A tryptophan sits at the heart of this site on a DUF6881 domain-containing protein from Pseudomonadota, with hydrophobic neighbours beside it and acidic loops around it. The binder is an antibody Fv. Every structure and binding outcome here is a computed prediction, with no experimental measurement behind it.

Target: MEYIDVEWLHQDSNEPVRLVSELDHRRYEIRKLEFFSGGKVGFASQDRNSPGTELGNAEVPSLTEINESLEFNGISISSQTFEILWAAHAVPAA

Starting Fv: VH: EVQLQQSGAELVKPGASVKLSCKASGYTLSDLTMYWVKQRPGQGPEWIGEIKLIIMNLKFNEKFKSKATLTVDKSSSTAYIQLSSLTSEDSAVYYCSSAEYDREVLRAFKYWGQGTTLTVSS VL: DVVMTQTPKFLLVSAGDRVTITCKASQSVSRNLAWYQQKPGQSPKLLIYYASNRHTGVPDRFTGSGYGTDFTFTISAVQAEDLAVYFCQQSSGNPATFGGGTKLEIK

Heavy- and light-chain residues carry H: and L:, and target residues have no prefix. Numbering is sequential along each chain and follows no antibody scheme.

At the start, CDR-H2 lays H:Ile54 and H:Ile55 on the patch formed by Trp8, Leu19, Ile66 and Phe72. CDR-H3 reaches Trp8, Asp12, Glu15 and Glu71, while CDR-L3 meets Asn14. Each variant is built on and compared with the reference, the best design so far.

The first substitution is H:arginine 103 to proline in CDR-H3, where the arginine rests against Glu71. The variant ranks better and becomes the reference. The backbone of H:Pro103 hydrogen-bonds to that of Gln11, and H:Lys52 switches its salt bridge from Glu15 to Glu71. Proline's ring probably holds the loop in a shape suited to the backbone bond.

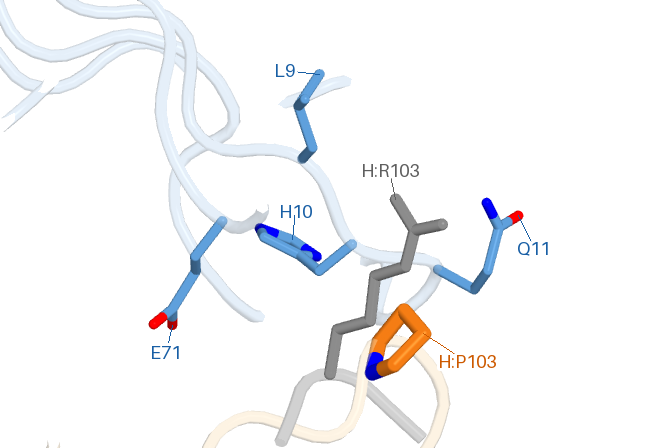
H:Arginine 103 (gray) to proline (orange), with target residues Leu9, His10, Gln11 and Glu71 in blue. Each close-up shows one of several predicted models, with close polar atoms joined by dashes; the text counts only contacts that most of the models share.

In CDR-L3, L:serine 92 to asparagine changes a residue that hydrogen-bonds to Asn14 through both backbone and side chain. Predicted affinity is essentially unchanged, and the serine stays. Asparagine makes the same bonds, so either small polar residue seems adequate.

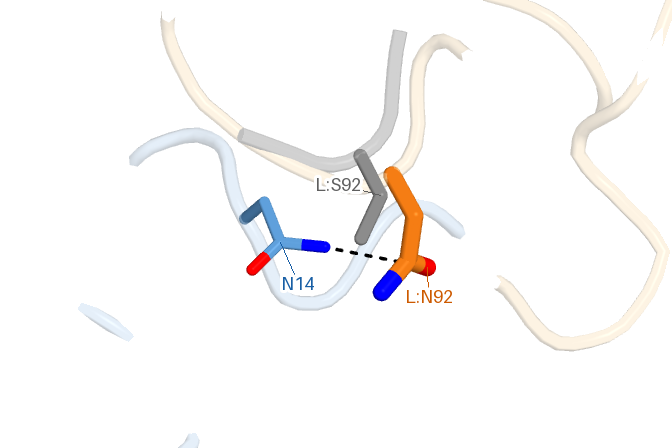
L:Serine 92 to asparagine, beside Asn14.

The next variant combines H:leucine 58 to aspartate in CDR-H2 with H:leucine 106 to tyrosine in CDR-H3. The former leucine grazes Glu54, Leu55 and Asn57; the latter lies against His10, Asp12 and Glu15. The pair ranks far worse and is dropped. No reliable binding mode emerges. Aspartate may be repelled by Glu54, or tyrosine may crowd its loop, but the effects cannot be separated.

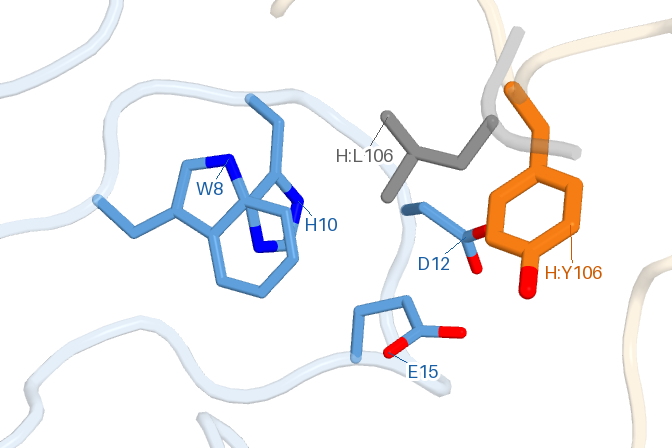
H:Leucine 106 to tyrosine, overlaid on the earlier pose, with Trp8, His10, Asp12 and Glu15.

H:Methionine 56 to alanine shortens a CDR-H2 side chain that contacts Ala58 and Val60. This is expected to enhance affinity and is carried forward. Alanine keeps both contacts, H:Ile55 regains Trp8, and the framework engages Asn57 through H:Thr71 packing and a backbone hydrogen bond from H:Val72. The smaller residue likely lets the two backbones settle closer.

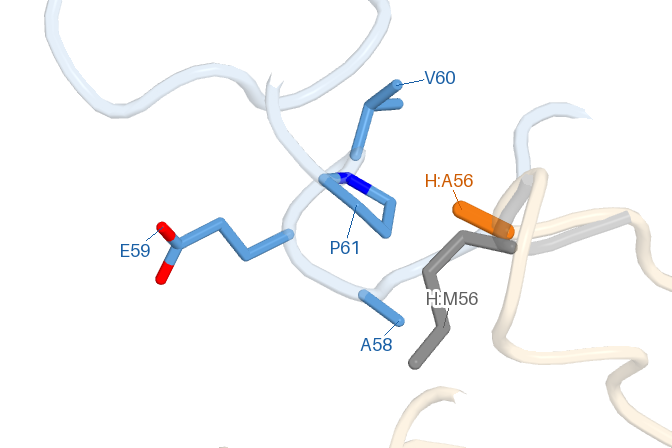
H:Methionine 56 to alanine, with Ala58, Glu59, Val60 and Pro61.

H:Isoleucine 51 to serine comes together with H:tyrosine 101 to lysine. The isoleucine, in CDR-H2, only brushes Ala58, whereas the CDR-H3 tyrosine hydrogen-bonds to Trp8 and packs against it and Glu71. The variant is expected to be a much weaker binder and is set aside. Serine makes no lasting contact, lysine merely skims Glu71, and CDR-H2 loses packing on Ala58 and Glu54. Either the missing ring or weakened support for CDR-H2 could be responsible.

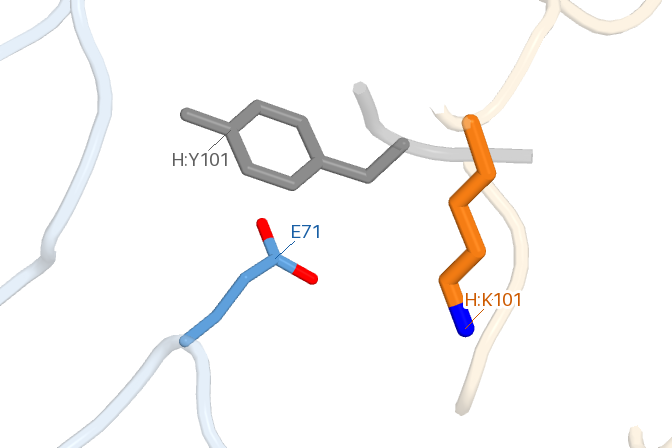
H:Tyrosine 101 to lysine near Glu71, with the old binder overlaid on the new pose.

Within CDR-H2, H:leucine 53 to asparagine is paired with H:alanine 56 to glycine. The leucine lightly touches Ala58 and Pro61, and the alanine sits on Ala58 and Val60. Together they are predicted to destabilize the complex greatly, so neither is kept. Both new residues make only glancing contacts, and H:Asn57 trades its hydrogen bond to Glu34 for one to Lys32. Glycine may loosen the loop, though losing the leucine could matter as much.

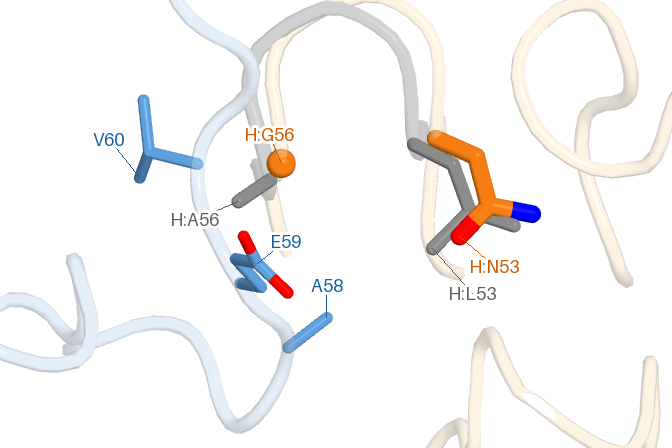
H:Alanine 56 to glycine and H:leucine 53 to asparagine, with Ala58, Glu59 and Val60.

H:Lysine 52 to arginine alters a CDR-H2 residue lying on Trp8. It ranks worse, and lysine remains. Arginine keeps that packing and forms a salt bridge with Glu71, while H:Tyr101 no longer packs against Trp8. The broader guanidinium group may disturb its neighbours, but the contacts do not clearly explain the result.

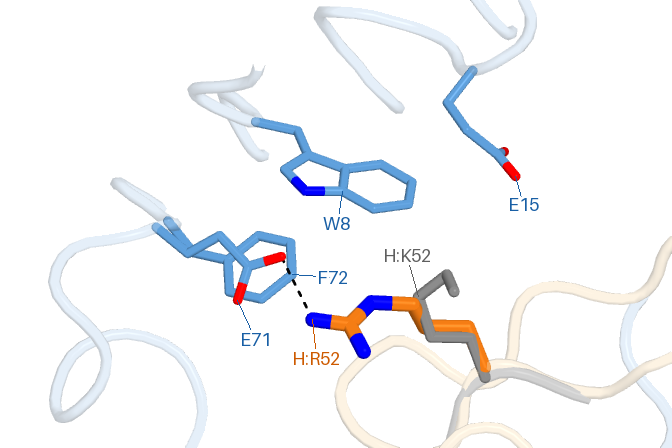
H:Lysine 52 to arginine, among Trp8, Glu15, Glu71 and Phe72.

H:Leucine 58 to valine trims a side chain that now packs against Glu54 and Leu55. The substitution is expected to reduce affinity sharply and is discarded. Valine touches Gly56 instead, and H:Thr71 and H:Val72 lose Asn57. Leucine's length and shape probably help seat this edge of the interface.

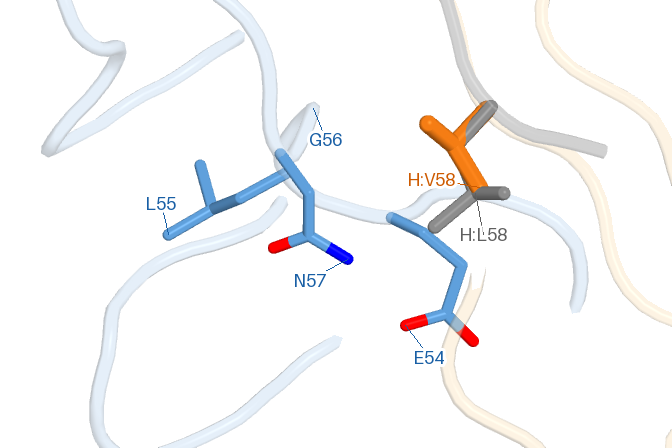
H:Leucine 58 to valine, with Glu54, Leu55, Gly56 and Asn57.

H:Leucine 53 to phenylalanine enlarges a residue at the fringe of Ala58 and Pro61. This variant ranks far worse, leaving the reference in place. The ring only grazes Pro61, while framework contacts with Glu54 and Asn57 disappear. The effect is probably indirect, with leucine helping to shape CDR-H2.

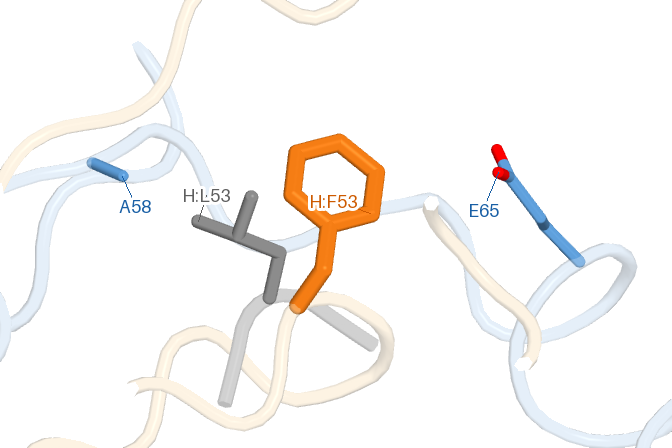
H:Leucine 53 to phenylalanine, with Ala58 and Glu65.

Next come H:isoleucine 55 to threonine and H:leucine 58 to tyrosine. The isoleucine nestles among Trp8, Leu19 and Phe72, and the leucine meets Glu54 and Leu55. A much weaker binder is expected, and both substitutions are dropped. The Fv cannot be placed with confidence. A hydroxyl in the hydrophobic patch is plausibly costly, but H:Leu58 has already proved sensitive on its own.

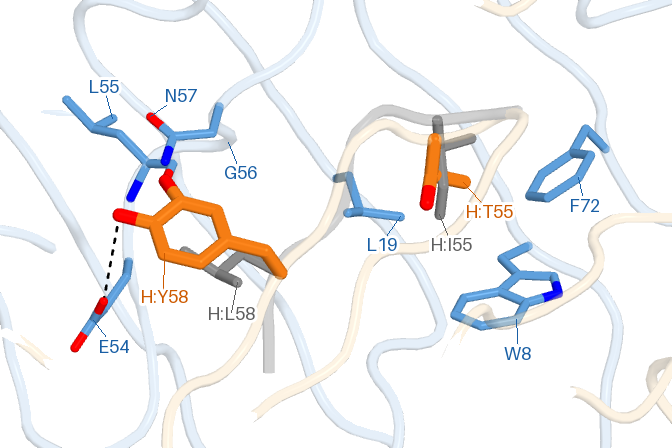
H:Isoleucine 55 to threonine and H:leucine 58 to tyrosine, with Trp8, Leu19, Phe72 and Glu54 through Asn57.

H:Asparagine 57 to lysine in CDR-H2 accompanies H:tyrosine 101 to serine. The asparagine hydrogen-bonds to Glu34, and the tyrosine contacts Trp8 and Glu71. The variant ranks about level with the reference, which stands. Lysine lies along Trp8 and Pro16 and pairs with Glu15 and Glu34, though close to the like charge of Lys32; serine hydrogen-bonds to Glu71. A gain at one position may offset a loss at the other, or both may be neutral.

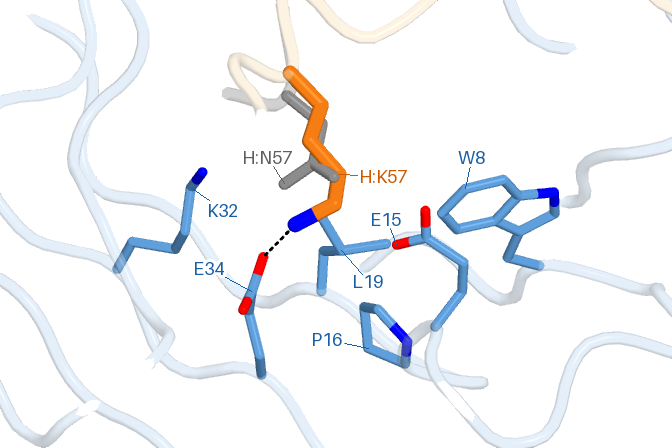
H:Asparagine 57 to lysine, with Trp8, Glu15, Pro16, Leu19, Lys32 and Glu34.

Another variant joins H:asparagine 57 to lysine with H:glutamate 50 to tyrosine, also in CDR-H2. The asparagine bonds to Glu34, and the glutamate sits near Glu15. The pair is predicted to stabilize the complex and becomes the reference. H:Tyr50 packs against Glu15 and hydrogen-bonds to it, while H:Lys57 contacts Trp8 and Pro16 and takes over the Glu34 salt bridge from H:Lys59. Relieving repulsion and adding positive charge should both suit this acidic surface, although neither substitution is tested alone.

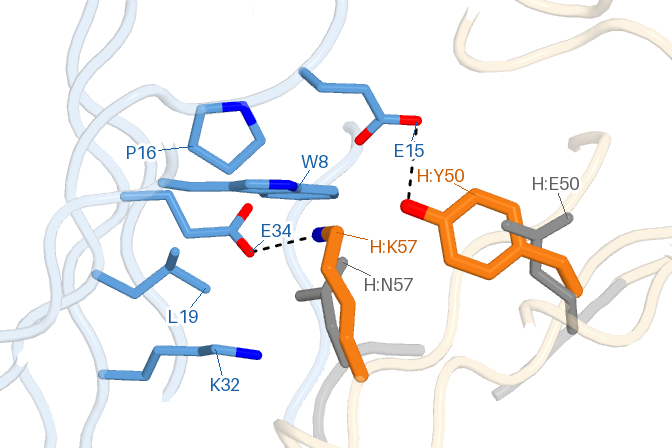
H:Asparagine 57 to lysine and H:glutamate 50 to tyrosine, with Trp8, Glu15, Pro16, Lys32 and Glu34.

In CDR-H3, H:arginine 107 to leucine replaces the salt-bridge partner of Asp12. Expected affinity hardly moves, and arginine is retained. Leucine finds no stable contact, suggesting that the bridge adds little, as is common for ion pairs exposed to water.

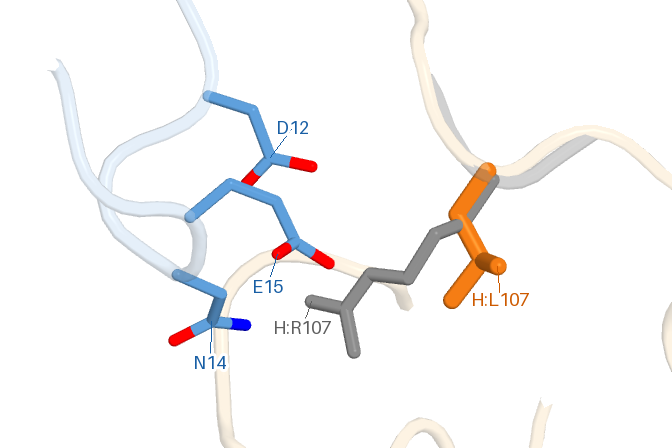
H:Arginine 107 to leucine, with Asp12, Asn14 and Glu15.

H:Proline 103 to leucine changes the residue whose backbone bonds to Gln11. It is expected to reduce affinity, so proline stays. Leucine has no persistent target contact, H:Tyr101 loses a hydrogen bond to the Leu9 backbone, and H:Leu106 leaves Asp12. This fits the idea that proline organizes CDR-H3.

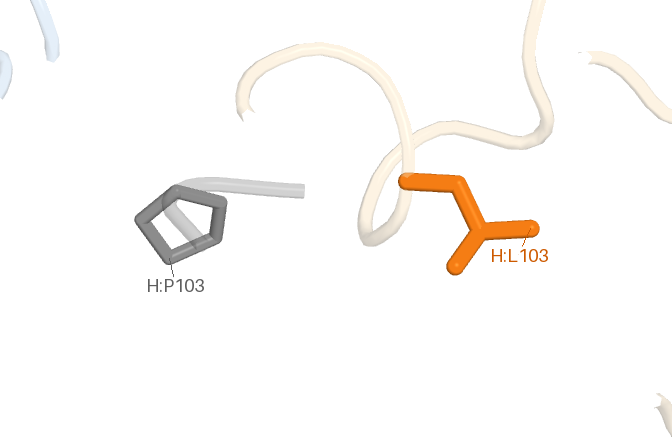
H:Proline 103 to leucine, with the old binder overlaid on the new pose and no target residue close enough to draw.

H:Lysine 52 to isoleucine is combined with H:isoleucine 55 to valine. Both original residues touch Trp8 and Phe72; the lysine also pairs with Glu71, and the isoleucine reaches Leu19. The variant ranks worse and is not adopted. H:Ile52 keeps only Trp8, and H:Val55 only Phe72. Thinner hydrophobic packing and the lost charge could each contribute.

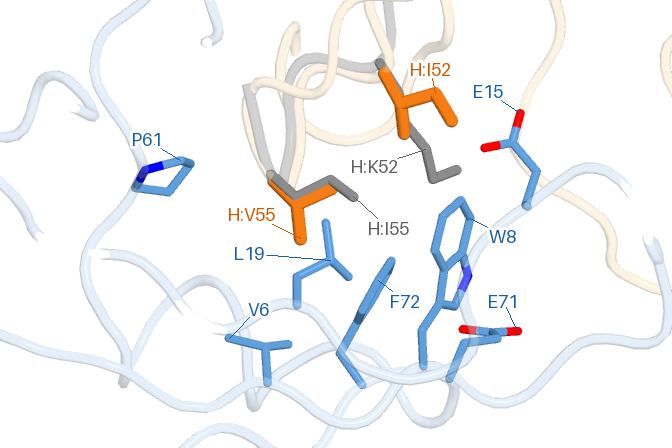
H:Lysine 52 to isoleucine and H:isoleucine 55 to valine, with Trp8, Leu19, Glu71 and Phe72.

The best design overall carries H:Tyr50, H:Ala56, H:Lys57 and H:Pro103. It ranks far better than the start, and its interface is predicted with confidence.

Final Fv: VH: EVQLQQSGAELVKPGASVKLSCKASGYTLSDLTMYWVKQRPGQGPEWIGYIKLIIAKLKFNEKFKSKATLTVDKSSSTAYIQLSSLTSEDSAVYYCSSAEYDPEVLRAFKYWGQGTTLTVSS VL: DVVMTQTPKFLLVSAGDRVTITCKASQSVSRNLAWYQQKPGQSPKLLIYYASNRHTGVPDRFTGSGYGTDFTFTISAVQAEDLAVYFCQQSSGNPATFGGGTKLEIK

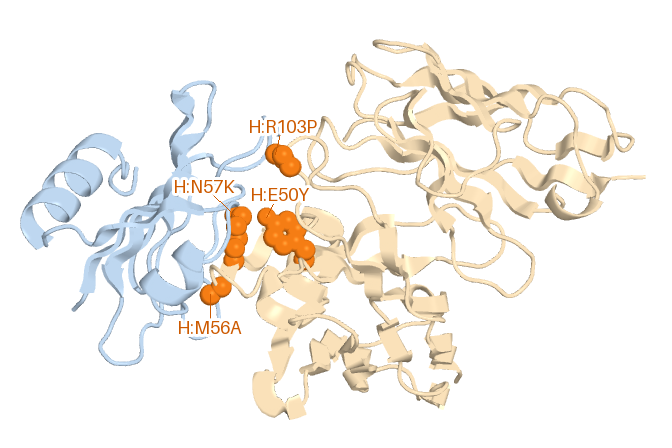
The final complex, with the target pale blue, the binder pale orange and side chains that differ from the start as orange spheres.

The predictions favor an interface carried mainly by CDR-H2. H:Ile54 and H:Ile55 cover the hydrophobic patch, while H:Lys52 and H:Lys57 lay their aliphatic stems on Trp8 and offer their charges to Glu71 and Glu34. Alongside H:Lys57, the neutral hydrogen-bond donor H:Tyr50 suits Glu15. A small side chain, H:Ala56, fits against Ala58 and Val60, and H:Leu53 and H:Leu58 are best left as leucines. In CDR-H3, rigid H:Pro103 is preferred opposite Gln11, whereas H:Arg107 and the light chain's L:Ser92 each tolerate the substitution tried.

The predictions argue against extra bulk in place of H:Lys52 or H:Leu53 and against shortening H:Leu58. Less certainly, because the evidence comes from paired substitutions, they also disfavor acids facing the target's glutamates, glycine in place of H:Ala56, and a smaller or more polar residue in place of H:Ile55.